A phenylalanine on a helix, with a tyrosine and an arginine following it, marks the site on this target, a HIRAN domain-containing protein from Massilia. The binder is a nanobody. All structures and binding changes here come from computational prediction, and none has been observed in an experiment.

Target sequence: MRDEVPKISGPGYYRINVAGESFYRDSLIRICGPRREDGVNIETYAELVLQDDNPYDKFAVQVWIDGHQVGHLPRESARAFRRIVRYGQLSQHERFKCAAVIRGGWDRGAGDHGDYGVRLDLPQDDD

Starting nanobody sequence: DVQLVESGGGSVQAGGSLRLSCAASGRTLSDYIMAWFRQAPGKEREFVVAILWEFGLTSYADSVKGRFTISVDNAKDTVYLQMNSLKPEDTAVYYCAARRSSFSSSGDYVYWGLGTQVTVSS

Folding the sequences together gives this model.
């Protein structure tokens, strides 16, 4: 059994937005702590998990932080990522690691609040 | 722009069923979260259910879990809300709404239908 999780590095700009964080608000609060007036800016790592059995999109890629799912790669990012896995001869792996940042999560009272957002540092097709 | 048109509302006795439809037009919806909200007279609009179109993730309000089911038909660009075991408390105008699936500063839904009335009699 392989225990190593390959790291995939992008250019350092954190350009890939995670989709569907709003379905995982409780997990993001557990990761980040309670909302703060100025929000958060937390550098961390995400695990990317290939979800070949997704009934809606067989190329889906889940995004996990600290053992909690926080979303998916957007459709086109998932396909680009799967091309990297195939062309990099990494197809034996189902899990990968990349740099991530969590931002948002502010609460200033009087309805002035925002959700947490996750951004990833992954290669894009033009990289 | 996304345009959303609801249909399927009506009157039904308690315990009955209705199926709402929300036809979406204008763009491919793979990047969207679709939702149903409802507003009863004299109350604030409340969340009912959402689905992440591309991946089929759903989130239901506790008051409707086990009774309501959201689904999408990608071929018809349509979202459905199957409402079973209806109660008088489900009486409201039901709105279809959409937002992009990626984080935004406010998290607000930006596209809204005009709504369809659901009335559940005792």
């Amino acid at each position: 059994m392989r225990d190593e999780v390959p790291k995939i590095s992008g250019p350092g700009y954190y350009r890939i937005n995670v989709a569907g964080e709003s379905f995982y608000r409780d997990s993001l609060i557990r990761i980040c702590g309670p909302r703060r007036e100025d929000g958060v800016n937390i550098e961390t790592y995400a695990e990317l998990v290939l979800q070949d059995d997704n009934p809606y999109d067989k190329f889906a890629v889940q995004v996990w932080i600290d053992g909690h799912q926080v979303g998916h790669l957007p459709r086109e990012s998932a396909r680009a990522f799967r091309r990297i896995v195939r062309y990099g001869q990494l197809s034996q792996h189902e899990r990968f690691k990349c740099a991530a940042v969590i931002r948002g999560g502010w609460d200033r009272g009087a309805g002035d609040h925002g959700d947490y957002g996750v951004r990833l540092d992954l290669p894009q097709d033009d990289d | 722009d996304v345009q959303l048109v609801e249909s399927g509302g009506g009157s039904v006795q308690a315990g009955g069923s209705l199926r709402l439809s929300c036809a979406a037009s204008g763009r491919t919806l793979s990047d969207y979260i679709m939702a149903w909200f409802r507003q009863a007279p004299g109350k604030e609009r409340e969340f009912v259910v959402a689905i992440l179109w591309e991946f089929g993730l759903t989130s239901y309000a506790d008051s409707v879990k086990g009774r309501f089911t959201i689904s999408v038909d990608n071929a018809k660009d349509t979202v459905y809300l199957q409402m079973n075991s209806l109660k008088p408390e489900d009486t409201a105008v039901y709105y279809c709404a959409a937002r992009r699936s990626s984080f935004s500063s406010s998290g607000d839904y930006v596209y809204w239908g005009l709504g369809t009335q659901v009335t559940v009699s005792s």

Residues are numbered sequentially along each chain, without an antibody numbering scheme. The target's phenylalanine, F23, starts out against the binder's I33 in CDR1 and A50, L52, L57 and S59 in CDR2. Each round changes the template, the best design so far, which is initially the starting nanobody.

Once E54L is in the sequence, predicted affinity is lower. In the template, this CDR2 glutamate forms a salt bridge with the target's R75, though it also lies near the like-charged target D57. The variant cannot be placed reliably, perhaps because leucine offers the arginine no polar partner.

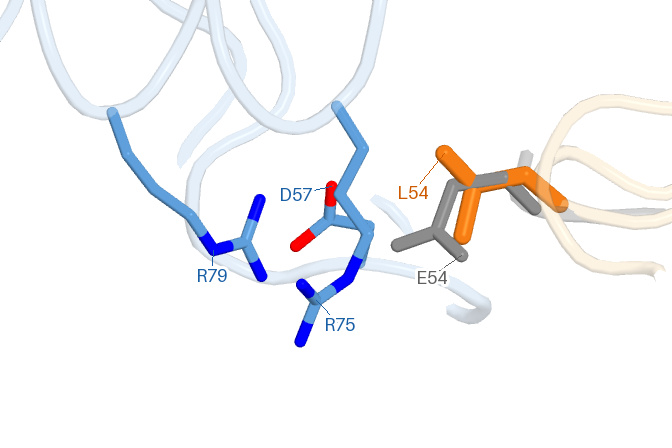
E54L beside target D57, R75 and R79, with the old side chain gray, the new one orange and target residues blue. These views use one predicted model apiece and draw its polar contacts as dashes; some don't hold up in repeat predictions, and the text doesn't count them.

Incorporating F55S is predicted to reduce affinity sharply. The CDR2 ring rests against the target's D57, A60 and H72, and with serine no dependable binding mode emerges. So small a side chain probably leaves that surface unfilled.

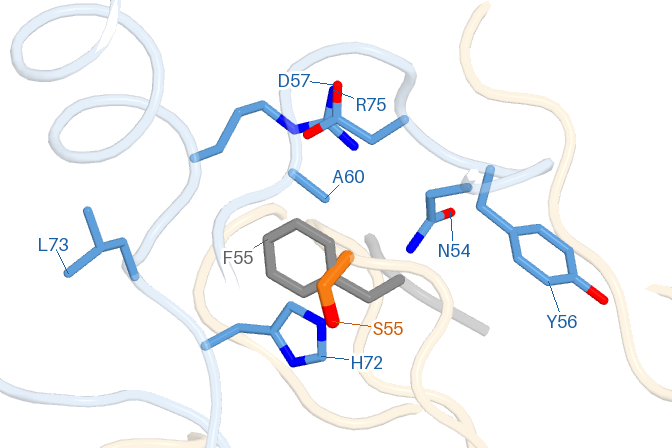
F55S among target D57, A60, H72, L73 and R75.

With E54F+S101P+F103L in place, the modelled binder falls far below the template. Its position is uncertain, and the changes cannot be judged separately. Phenylalanine gives up the salt bridge to target R75, while proline, lacking an amide hydrogen, may disrupt the backbone hydrogen bond between CDR3's S101 and target G20. Binder F103 only grazes target E21.

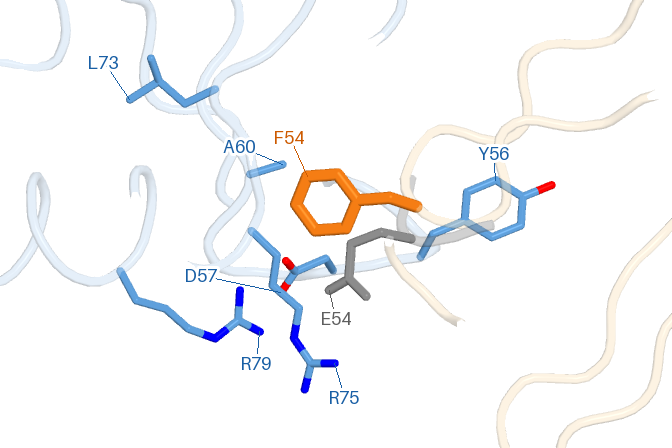
E54F near target Y56, D57, R75 and R79.

Once R99L is introduced, expected affinity is much lower. This CDR3 arginine sits near the target's R25, so removing its charge might seem helpful, yet the variant has no well-defined placement. Relief of repulsion cannot explain that; the arginine may support the loop or the wider charge balance.

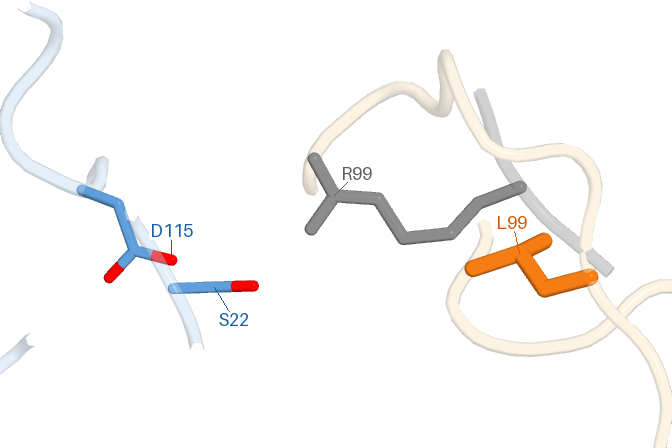
R99L with target S22 and D115.

Incorporating I51V+L52F+L57K cuts predicted affinity heavily. In the template's CDR2, I51 brushes target F23, L52 presses against it, and L57 meets F23, Y24 and H72. The variant's binding mode is unresolved. Added bulk and a charge beside these rings are both plausible causes.

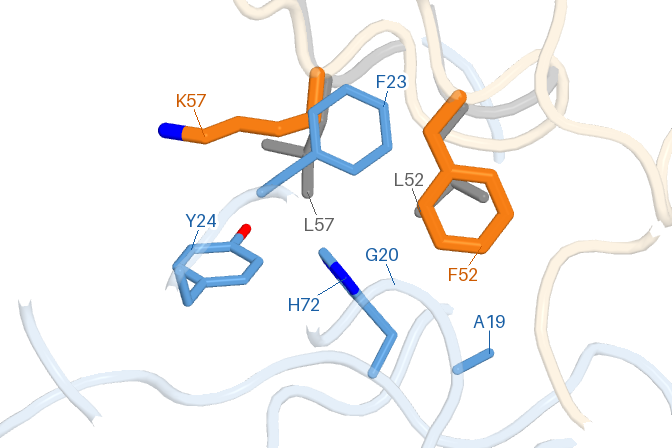
L52F and L57K around target G20, F23, Y24 and H72.

With I51L+G56S, the binder is predicted to underperform the template. Residue 51 still just skims target F23. The new serine and binder W53 settle against target Y56, while binder F55 loses contact with target D57. Replacing the flexible glycine may reshape CDR2 unfavorably, although it is not tested alone.

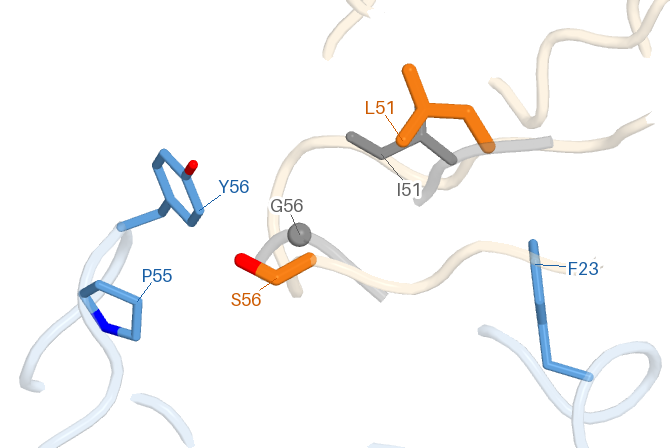
G56S and I51L near target F23, P55 and Y56.

Once E54D is in the sequence, computed affinity is higher. The shorter acid still lies against target R75 without the salt bridge, and it no longer crowds the negative charge of target D57. Binder L52 gains contact with target G20, and binder S102 with target N17. Less repulsion and a better seating probably outweigh the lost bridge. This design becomes the template.

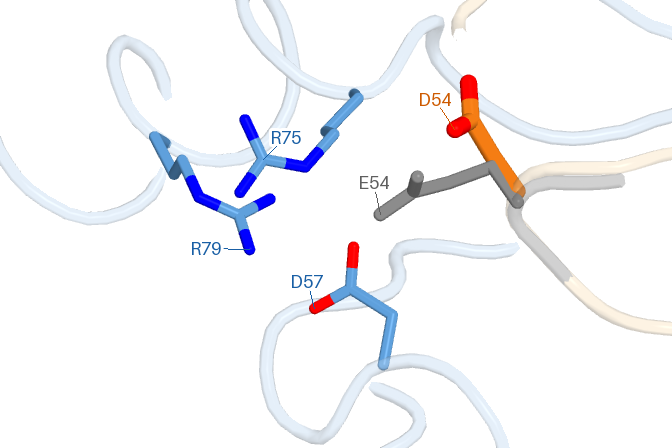
E54D beside target D57, R75 and R79.

Incorporating L52D+D54E+S102D is expected to reduce affinity greatly, and no trustworthy complex results. The changes undo the previous gain, put a charge where leucine covers target G20 and F23, and replace a CDR3 serine that hydrogen-bonds to the backbone of target V18. Burying an acid against F23 is likely costly, but its share is unknown.

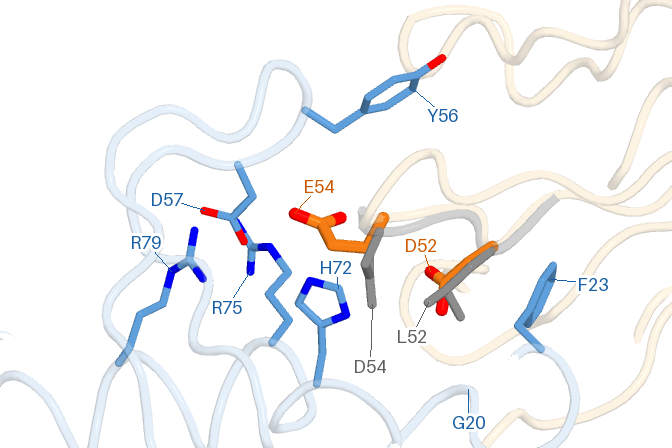
L52D and D54E, laid onto the template's pose, near target G20, F23, D57 and R75.

With S30H+S102D in place, the binder trails the template by a wide predicted margin. In CDR1, histidine leans on target R75, which serine hardly reached. D102 hydrogen-bonds to target N17 in place of the V18 backbone. Elsewhere, binder L52 leaves target G20, binder F55 loses its backbone hydrogen bond to target N54, and framework V72 leaves target Y56. These losses suggest that the whole binder shifts.

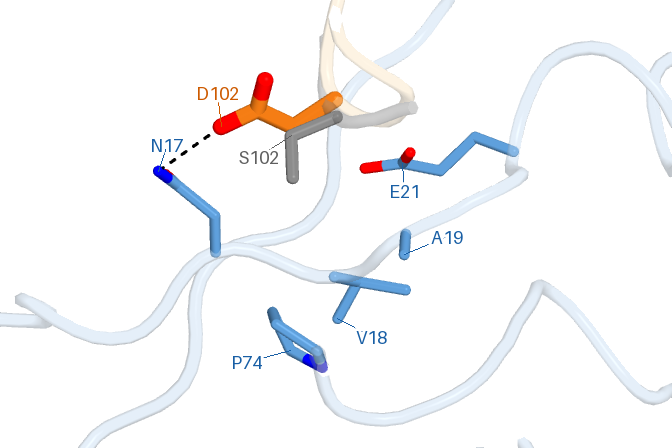
S102D among target N17, V18, A19 and E21.

Once I51L+D54N+S105E is introduced, modelled affinity is far lower. The neutral asparagine only grazes target R75, and L51 loses a faint contact with target Y56. CDR3's E105 now rests on target W106, and binder D31 hydrogen-bonds to the R75 backbone. However, binder L52, F55 and V72 lose the same contacts as in the previous round. Removing the acid beside R75 may contribute.

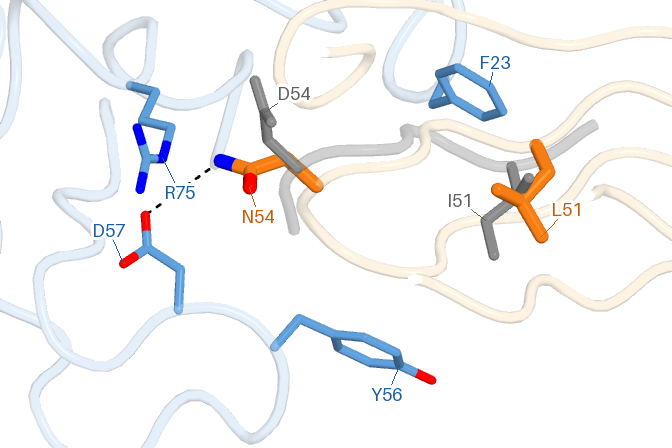
D54N and I51L with target F23, Y56, D57 and R75.

Incorporating L57F+S102D+F103Y lowers predicted affinity steeply and leaves the binder's position in doubt. In this template, L57 lies against target F23 and Y24, S102 against N17, and F103 along D115, Y116 and G117. Either enlarged side chain could crowd its site, but neither is isolated.

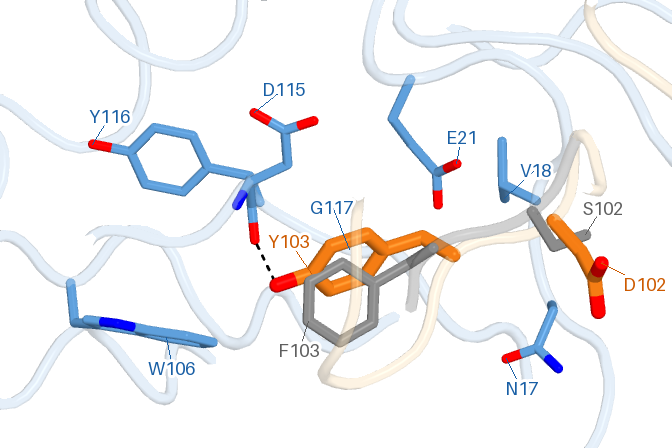
F103Y and S102D near target N17, V18, D115, Y116 and G117.

With D54Y+S105G, the binder is expected to underperform the template. Tyrosine extends beyond aspartate's contact with R75 to hydrogen-bond with target D57, R75 and R79. Residue 105, previously almost out of reach, forms a backbone hydrogen bond with target D115. But binder L52 leaves target G20, and binder F55 loses its links to target N54 and D57. The new bonds seem to come at the expense of CDR2's fit.

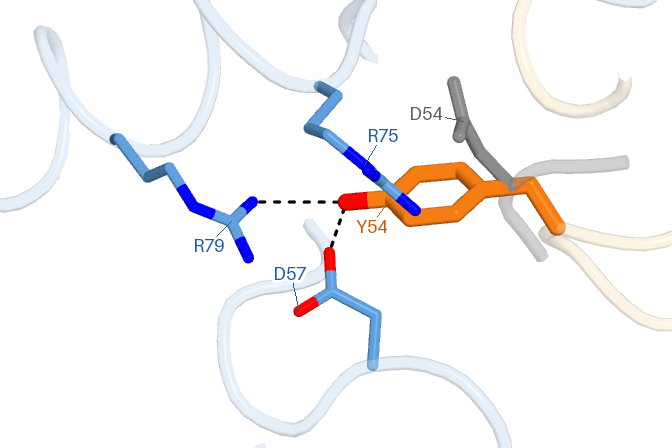
D54Y beside target D57, R75 and R79.

Once I33L+L57I+T58F is in the sequence, predicted affinity is much lower, and the complex is poorly defined. Binder I33 and L57 both bear on target F23, which T58 only brushes. Altered branching around the ring or the bulk of a new phenylalanine could be responsible.

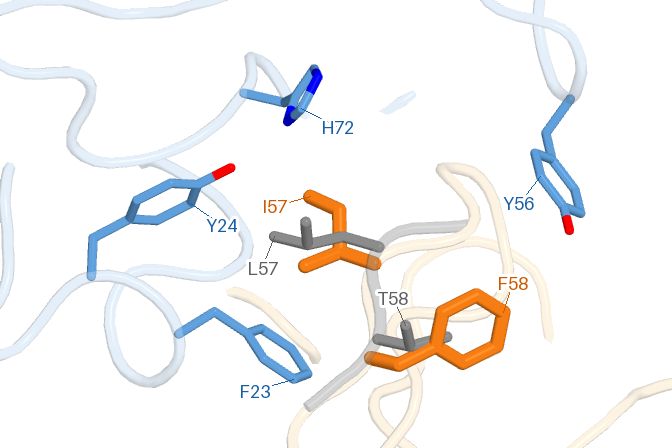
L57I and T58F around target F23, Y24, Y56 and H72.

Incorporating L57T+S102D boosts predicted affinity. The smaller, more polar threonine keeps leucine's contacts with target F23 and Y24. D102 stays against target N17 without serine's hydrogen bond to V18. The contacts do not explain the gain, but S102D, until now found only in poorer variants, evidently depends on what accompanies it. Both changes enter the template.

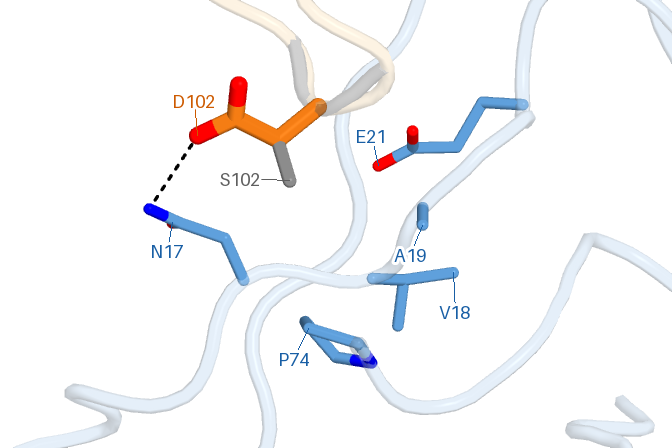
S102D next to target N17, V18, A19 and P74.

With S30H+T58V+F103H in place, the modelled binder outbinds the template. H30 again leans on target R75, and V58, like threonine, scarcely meets F23. H103 gives up phenylalanine's contact with target D115 and finds no stable partner, while binder S101 gains contact with target A19. CDR3 may seat better, though no single change can take the credit. S30H and S102D, unfavorable as a pair earlier, now coexist, and all three new changes are kept.

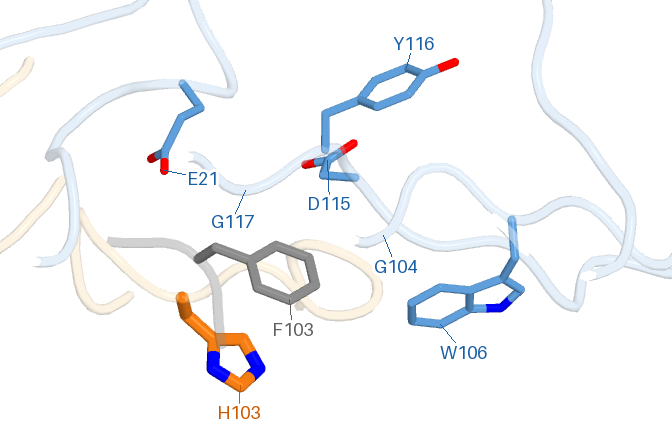
F103H near target E21, W106, D115 and Y116.

The best design overall carries S30H+E54D+L57T+T58V+S102D+F103H. It is predicted to bind far better than the starting nanobody, with a confidently modelled interface.

Final nanobody sequence: DVQLVESGGGSVQAGGSLRLSCAASGRTLHDYIMAWFRQAPGKEREFVVAILWDFGTVSYADSVKGRFTISVDNAKDTVYLQMNSLKPEDTAVYYCAARRSDHSSSGDYVYWGLGTQVTVSS

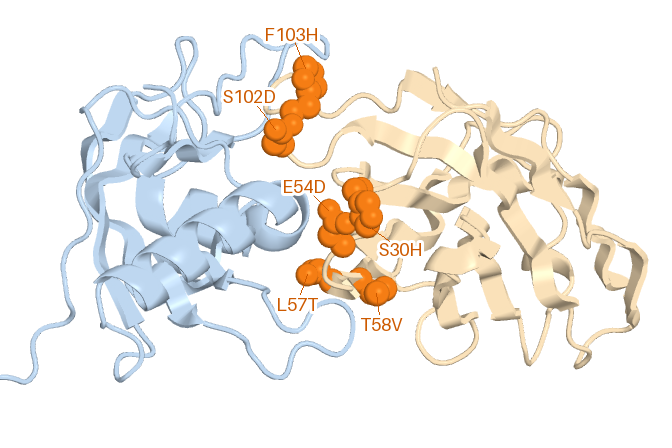
The final complex, with the target pale blue, the binder pale orange and side chains that differ from the start as orange spheres.

The predictions favor a binder that surrounds target F23 with small or medium uncharged side chains, here I33, A50, L52, T57 and S59. They also favor a phenylalanine at binder position 55, covering target D57, A60, H72, L73 and R75. Beside R75, aspartate is the best residue tried at binder position 54, and H30 adds a further contact. Binder I51 and V72 provide nonpolar contact with target Y56.

In CDR3, the favored design keeps R99, which ends up in a salt bridge with target D115, and sets D102 against target N17. Its small serines make backbone hydrogen bonds, S101 with target G20 and both S104 and S105 with D115.

The predictions disfavor shrinking binder F55 to serine, swapping R99 for leucine and losing the acid at position 54. Bulk or charge around target F23 also looks unfavorable, although it is tested only in combinations. New hydrogen bonds do not appear to pay when they come with a loosened CDR2.